A phosphatase must hold a negatively charged phosphate, so its catalytic region is rich in polar and basic groups. A binder at this site faces a chemical problem: any such group it covers gives up water and needs a suitable partner in return. Here a 69-residue helical minibinder is set against a protein-tyrosine phosphatase family protein from Bacteroidales, possibly a single domain of it.

Target sequence: MYKPIEYSYQVSRNVFAGEHPLFDIYKSSIKGNIPTLLKFGITVFLDLTQSYEVPEYASFLPSKVQRIPFPIRNCDVPSSIESVIGLFRRLEQLLHEQSHAKLYIHCHGGVGRTGAIVACYYIYFEHLSFDEALDKMRRQYTQSPRSKFMNAPETKRQIEFVRRFAEYNGI

Starting binder: MSEELRRAEYVAEAEELFEKFAKKYPGDPEAIDIARHKRDGVEESGDAEEALEQLKKFIERFAKVKAEE

In silico complex, binder last:
């Protein structure tokens, strides 16, 4: 499958999602999967974790590669629908301005918070309905072995946030 | 009734479940990390009961997959 690391999945042509870049319990490197993600061509990291969850990795990135923090509490939802729309407008501009840009969306496990944002991504960028967006996100999420153990998004609050996001966007 | 008392009970149950899981699967550090993060979510989430349910579901599914190996 075309994906950067084992516990990840392809969202769209140049967008990927998965687990935190530093999580690699079998490697002795503090950089975790960062080198692999960079070799794959990731140029923008969307980091959905709170600052206290995992060590920050921005110092491991080349100057042309950026990390965009968008913290969401564990097992919870973004602060507002408007904040997610603002995020997507920024991502849209970055992806348009950089011809080879590849985006990696992650939280800690790449499941709950990541799944919610990916479903919202399909609503915003691909104009899918709530049900179509969840179905597509879940199909793509099966590329990750985590799908054997956990549903995405994880919580009712996360699923309800996606529903409200679709309603706000007229879908 | 008391959301704080119920949250404290769910957090205590999550801790017990996590400790039991970690002792049962010491050779699965990635699974232990997942369970730890879900336990932490019980205290952090706006819906502690559902967060606890997600921890229970993970433990159950992991046990099933391990039994099939």
């Amino acid at each position: 499958m075309y994906k950067p690391i084992e516990y990840s999945y392809q969202v769209s042509r140049n967008v990927f999602a998965g687990e935190h870049p530093l999580f690699d319990i079998y490697k002795s490197s503090i950089k975790g999967n960062i080198p692999t993600l960079l070799k794959f061509g990731i140029t923008v990291f969307l980091d959905l974790t709170q600052s206290y969850e995992v060590p920050e990795y921005a110092s491991f990135l080349p100057s042309k590669v950026q990390r965009i923090p968008f913290p969401i509490r564990n097992c919870d939802v973004p602060s507002s629908i408007e904040s997610v729309i603002g995020l997507f407008r920024r991502l849209e501009q970055l992806l348009h301005e950089q011809s080879h840009a590849k985006l990696y969306i992650h939280c800690h496990g790449g499941v709950g918070r990541t799944g919610a944002i990916v479903a919202c991504y399909y609503i915003y960028f691909e104009h899918l309905s709530f049900d179509e967006a969840l179905d597509k996100m879940r199909r793509q999420y099966t590329q990750s072995p985590r799908s054997k153990f956990m549903n995405a998004p994880e919580t009712k609050r996360q699923i309800e946030f996606v529903r409200r996001f679709a309603e706000y966007n007229g879908i | 009734m008391s959301e704080e008392l119920r949250r404290a009970e769910y957090v205590a149950e999550a801790e017990e479940l996590f400790e039991k899981f970690a002792k049962k699967y010491p050779g699965d550090p990635e699974a232990i990390d997942i369970a730890r993060h879900k336990r932490d979510g019980v205290e952090e989430s706006g819906d502690a009961e559902e967060a606890l349910e997600q921890l229970k579901k993970f433990i159950e599914r992991f046990a099933k997959v391990k039994a099939e190996e």

All structures and binding changes described here are calculated by a model, and none has been observed. Each round mutates the parent, meaning the best binder so far.

Problem 1. What happens with K38I in helix 2, together with R61H and F62M in helix 3?

Solution. The trio is predicted to weaken binding and is dropped. In the parent, K38 forms a salt bridge with target E154, R61 hydrogen-bonds to target N151, and both R61 and F62 rest against target F149. The variant cannot be placed reliably, so losing the charge pair or the aromatic contact is only a possible cause.

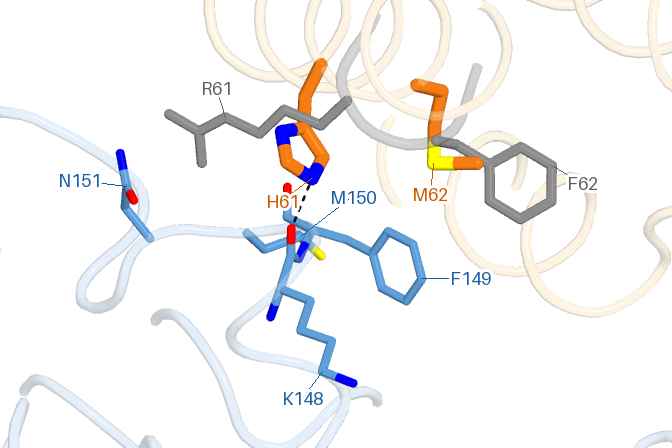
R61H and F62M near target F149, M150 and N151, with old side chains gray, new ones orange and target residues blue. Only one of the repeated predictions is pictured each time, with dashes for its possible hydrogen bonds; some don't hold up in repeat predictions, and the text doesn't count them.

Problem 2. How does the loop between helices 2 and 3 respond to G46Q?

Solution. It is predicted to be tolerated, without gain, and the parent stays. Glutamine keeps glycine's backbone hydrogen bond to target D76 and adds hydrogen bonds to target D76 and R157. Perhaps these merely replace bonds to water.

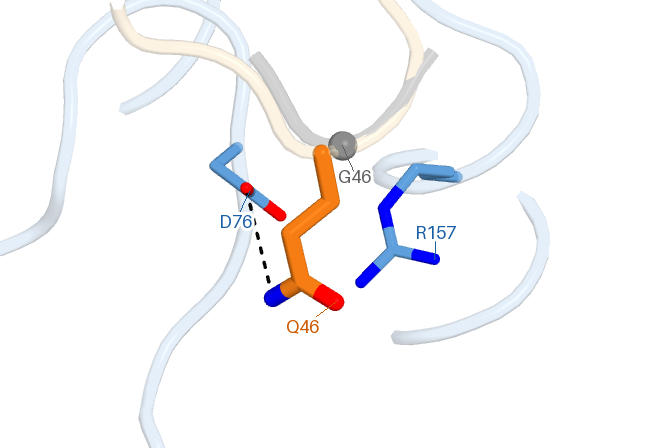
G46Q beside target D76 and R157.

Problem 3. What is the effect of E30D in helix 2 with A48S in helix 3?

Solution. Predicted binding is about the same, so neither is kept. The shorter aspartate still touches target I25 but loses the hydrogen bond to Y7 and the salt bridge to R146. It also escapes the like charge of target E19, which may offset those losses. Position 48 makes no lasting contact in either form.

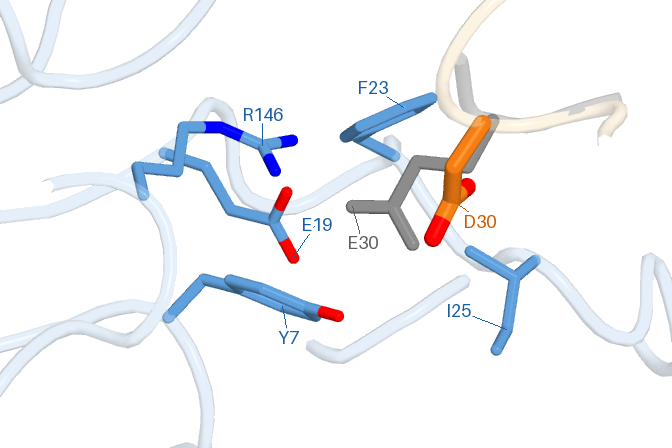
E30D among target Y7, E19, I25 and R146.

Problem 4. How do G41L in helix 2 and V65W in helix 3 fare?

Solution. The pair is predicted to be severely damaging and is discarded. In the parent, G41 grazes target N74 and C75, while V65 lies against target F149. Both replacements are much larger, so crowding is plausible, but there is no dependable structure to show it.

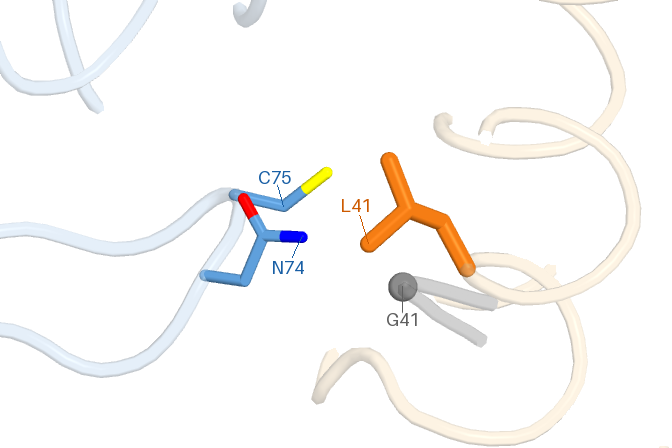
G41L next to target N74 and C75.

Problem 5. What does D33T in helix 2 do?

Solution. It is predicted to boost binding, giving a new parent. Aspartate only brushes target F23 and H108, whereas threonine settles against F23, and binder I34 now reaches that ring too. A methyl-bearing, uncharged side chain probably suits an aromatic face better than a carboxylate does. The gain comes despite lost backbone hydrogen bonds at binder positions 37, 46 and 50.

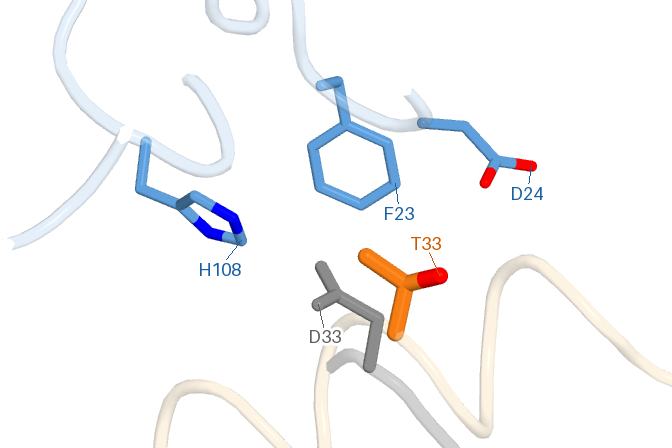
D33T with target F23, D24 and H108.

Problem 6. What follows from H37E, further along helix 2?

Solution. The variant is predicted to bind more weakly and is set aside. Histidine hydrogen-bonds to target E53 and leans on target H108. Glutamate keeps the H108 contact, touches F23 and gains a salt bridge to target R146, but gives up E53, while binder E30 and I34 leave F23. The new charge pair apparently cannot repay these losses.

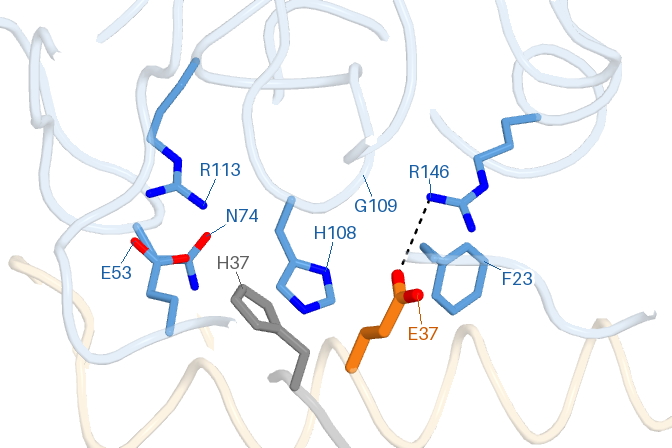
H37E among target F23, E53, H108 and R146.

Problem 7. What if H37E is combined with I34V in helix 2 and G46D in the loop?

Solution. The combination falls far behind in the prediction, and the parent stands. The smaller V34 retains target M150 but loses F23 and R146. E37 pairs with target R113 and hydrogen-bonds to H108, yet sits near the like-charged E53. D46, replacing a glycine that hardly meets the target, bridges to target R73 and R157 while approaching the acidic D76. Thinner hydrophobic contact and repulsion may outweigh the new salt bridges, though no mutation is isolated.

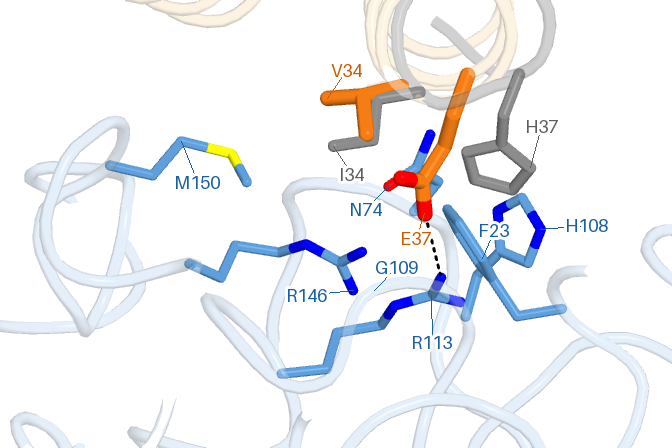
H37E and I34V with target F23, H108, R113, R146 and M150.

Problem 8. How does the binder take S45T in the loop with R61G in helix 3?

Solution. These are predicted to diminish binding and are not retained. Position 45 only skims the target near R73, as serine or threonine. Glycine at 61 loses the hydrogen bond to target N151 and most of the contact with F149. Since glycine also tends to destabilize helices, R61G is the likelier cause.

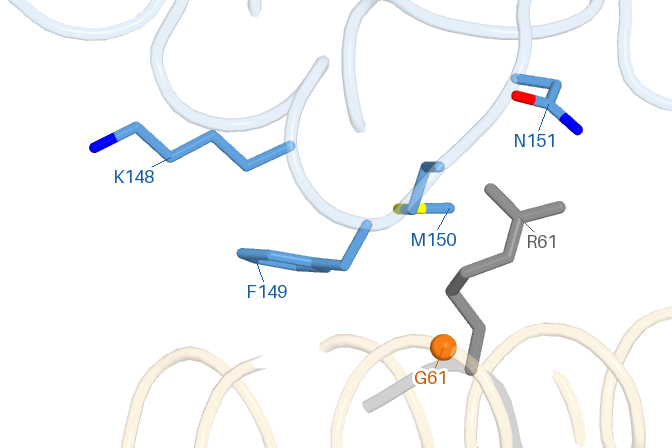
R61G beside target F149, M150 and N151.

Problem 9. What does the charge reversal E50K in helix 3 bring?

Solution. It is predicted to weaken binding sharply and is rejected. E50 only just reaches target T155, so lost contacts explain little, and the variant has no trustworthy placement. A long, fully positive side chain may be repelled by nearby target K156 and R157.

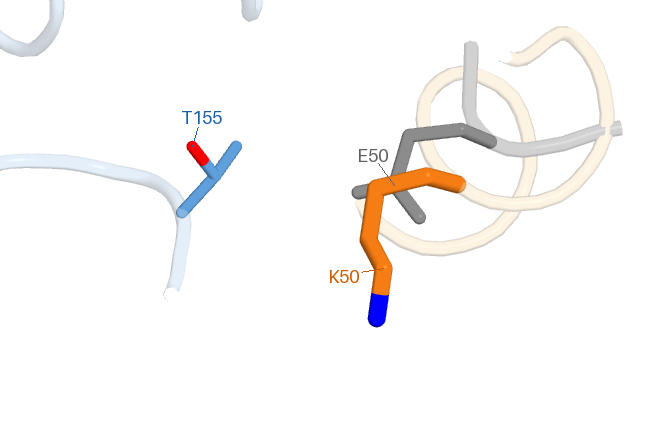
E50K near target T155.

Problem 10. What comes of H37L in helix 2 with S45N in the loop?

Solution. The prediction puts this pair far behind, leaving the parent unchanged. No reliable complex emerges. Leucine cannot supply histidine's hydrogen bond to target E53, whereas S45 has only a faint contact with target R73 to lose. That points toward position 37 without clearing S45N.

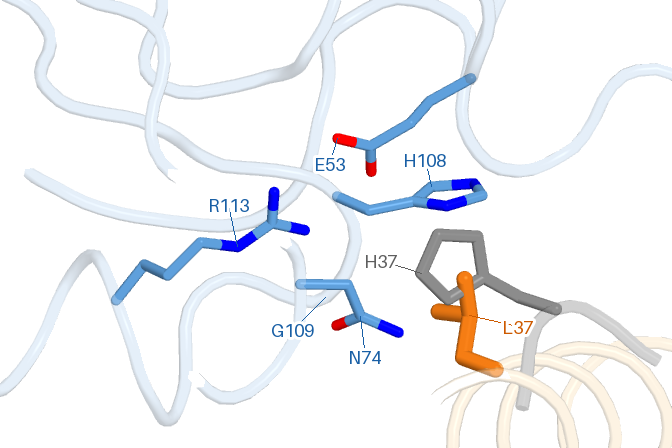
H37L with target E53, N74 and H108.

Problem 11. What happens with I34L in helix 2, G46D in the loop and E50D in helix 3?

Solution. The set is predicted to be advantageous and becomes the parent. Like isoleucine, L34 touches target F23, R146 and M150. D46 forms salt bridges with target R73 and R157 and a backbone hydrogen bond to D76, despite their like charges. D50 fits closer than glutamate, against target T155 and K156, and hydrogen-bonds to the K156 backbone. Binder H37 also gains hydrogen bonding to target N74. The credit is shared, and G46D, also present in round 7, evidently does not decide the outcome alone.

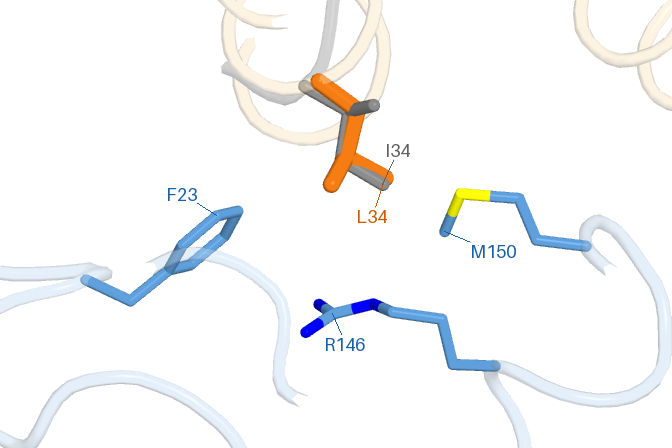
I34L among target F23, R146 and M150.

Problem 12. How do T33S in helix 2, S45E in the loop and Q54N in helix 3 perform?

Solution. They are predicted to be highly damaging and go no further. In the parent, T33 touches target F23, S45 hydrogen-bonds to target D76 and the C75 backbone, and Q54 bonds to the target E154 backbone. The variant's position is uncertain, but each mutation carries a risk: a missing methyl, an acid beside D76, or a shortened reach.

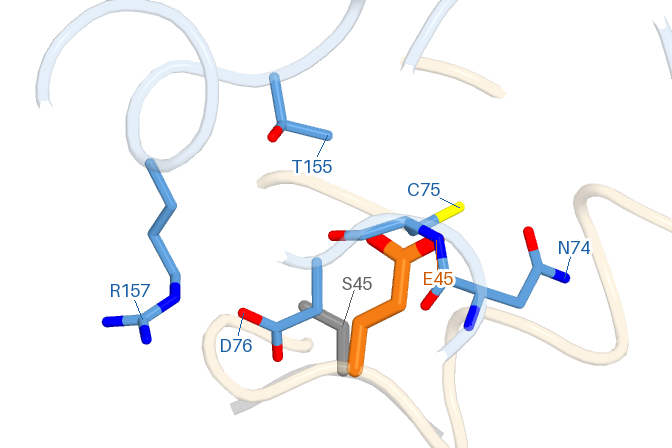
S45E, laid onto the parent's pose, near target C75, D76 and R157.

Problem 13. What results from G41A in helix 2 with D50N in helix 3?

Solution. This variant is predicted to bind much more weakly and is abandoned. A41, like glycine, meets the target only lightly, now at Y52 and N74. N50 loses aspartate's hold on target T155 and K156, and binder K38 leaves target M150. The added methyl may displace the helix, or the lost charge may loosen position 50; the two cannot be separated.

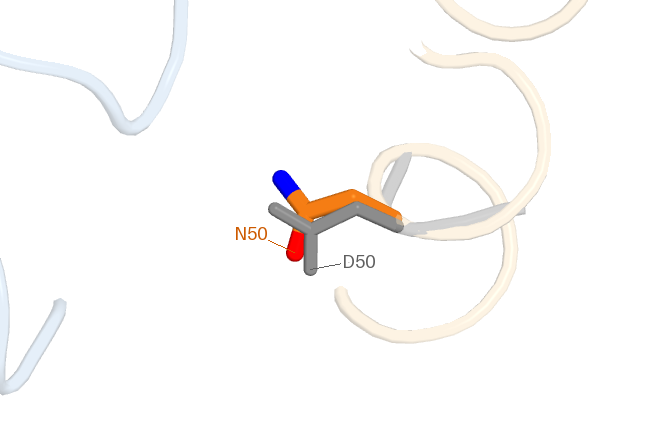
D50N, with the parent laid onto the new pose and no target residue close enough to draw.

Problem 14. What is the effect of E30K in helix 2 with D50H in helix 3?

Solution. The pair comes out ahead in the prediction and is carried forward. In this parent, E30 pairs with target K27 but lies near the acidic D24. K30 instead forms salt bridges with target E19 and D24 and lies along Y7 and F23, although the like-charged R146 is close. H50 trades the backbone bond to target K156 for one to C75, resting on T155 and R157. Binder D47 gains a salt bridge to R157, and H37 exchanges hydrogen bonding with target N74 for H108. Better charge matching may help, but neither mutation is tested alone.

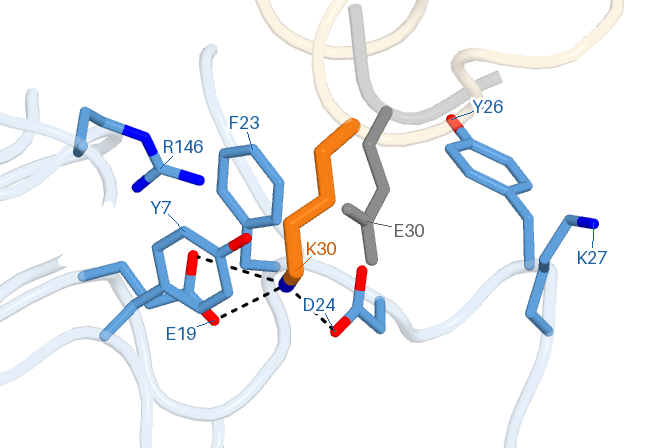
E30K among target Y7, E19, F23, D24, K27 and R146.

Problem 15. How do K30Y in helix 2, D47T in the loop and F62Y in helix 3 fare?

Solution. They are predicted to diminish binding greatly, so the parent remains. Neutral replacements cannot keep the salt bridges from K30 to target E19 and D24 or from D47 to target R157. Y62 adds a hydroxyl to a ring that rests on target F149. With no credible complex, the lost charges are only the leading suspects.

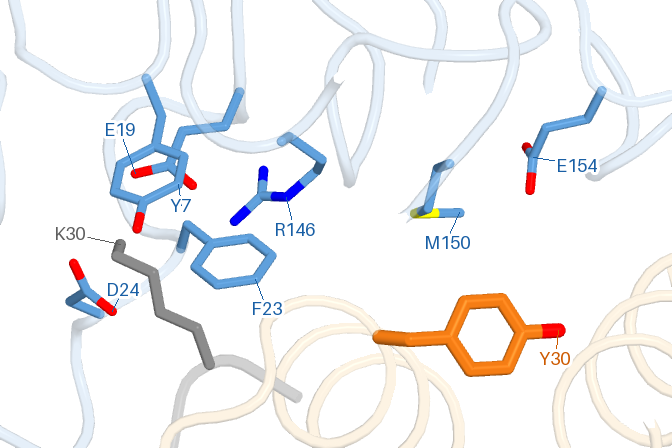
K30Y, laid onto the parent's pose, near target Y7, E19, F23 and D24.

Problem 16. What do P29W and K30M do at the start of helix 2?

Solution. Predicted binding is far weaker, and both are dropped. The model finds no convincing placement. Methionine has roughly lysine's length but lacks the charge for target E19 and D24. P29 has no stable target contact, though replacing it with bulky tryptophan could disturb the helix or crowd the interface.

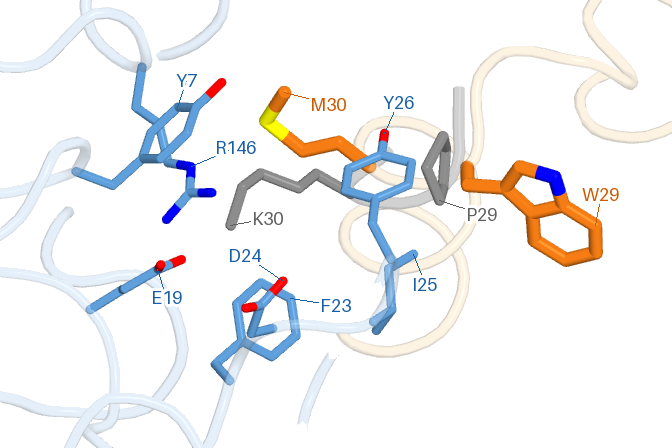
K30M and P29W with target E19, F23, D24 and Y26.

Problem 17. What happens with T33V and E44Q, both in helix 2?

Solution. The pair is predicted to be tolerated, with no advantage, and the parent is kept. V33 touches target F23 as threonine does, and Q44 touches target Y52 as glutamate does. This suggests that shape matters more here than the hydroxyl at 33 or the charge at 44.

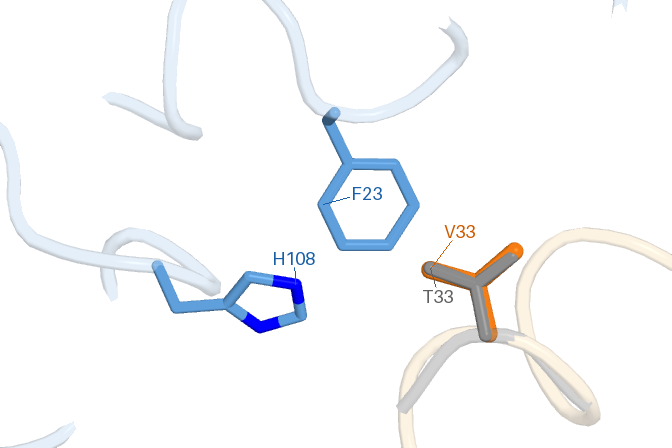
T33V beside target F23 and H108.

The best design is the one from round 14, carrying E30K, D33T, I34L, G46D and E50H relative to the start. It is predicted to bind far more tightly than the starting binder, with a confidently modelled interface.

Final binder: MSEELRRAEYVAEAEELFEKFAKKYPGDPKAITLARHKRDGVEESDDAEHALEQLKKFIERFAKVKAEE

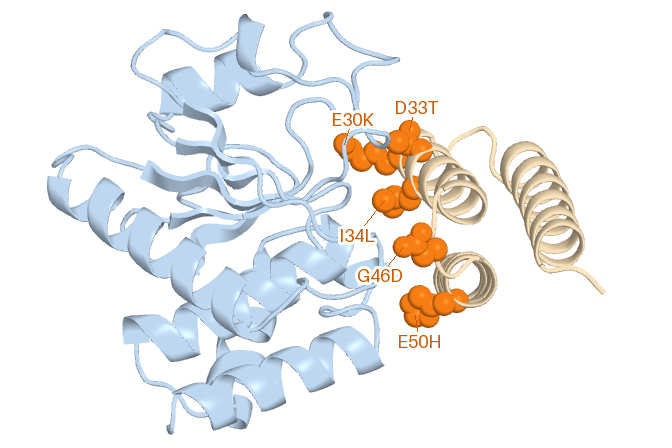
The final complex, with the target pale blue, the binder pale orange and side chains that differ from the start as orange spheres.

The predictions favor a binder that covers the target's hydrophobic patches and matches the charges around them. On helix 2, that means threonine or valine at 33 against target F23, leucine at 34 across F23 and M150, and histidine at 37 bonding to E53 and H108. Lysines at 30 and 38 meet target E19/D24 and E154 respectively, and loop aspartates at 46 and 47 meet target R73 and R157. On helix 3, H50 and Q54 lie by target C75 and T155, while F58, R61, F62 and V65 cover target F149 and M150. Many of these preferences rest on grouped mutations or modelled contacts alone.

The clearest things to avoid are aspartate at 33, glutamate at 37 and lysine at 50. Combined mutations also argue, less firmly, against enlarging G41, shortening R61 or removing the charge from K30. Extra hydrogen bonds and salt bridges do not by themselves improve the prediction, and they seem most useful when the neighboring hydrophobic contacts survive.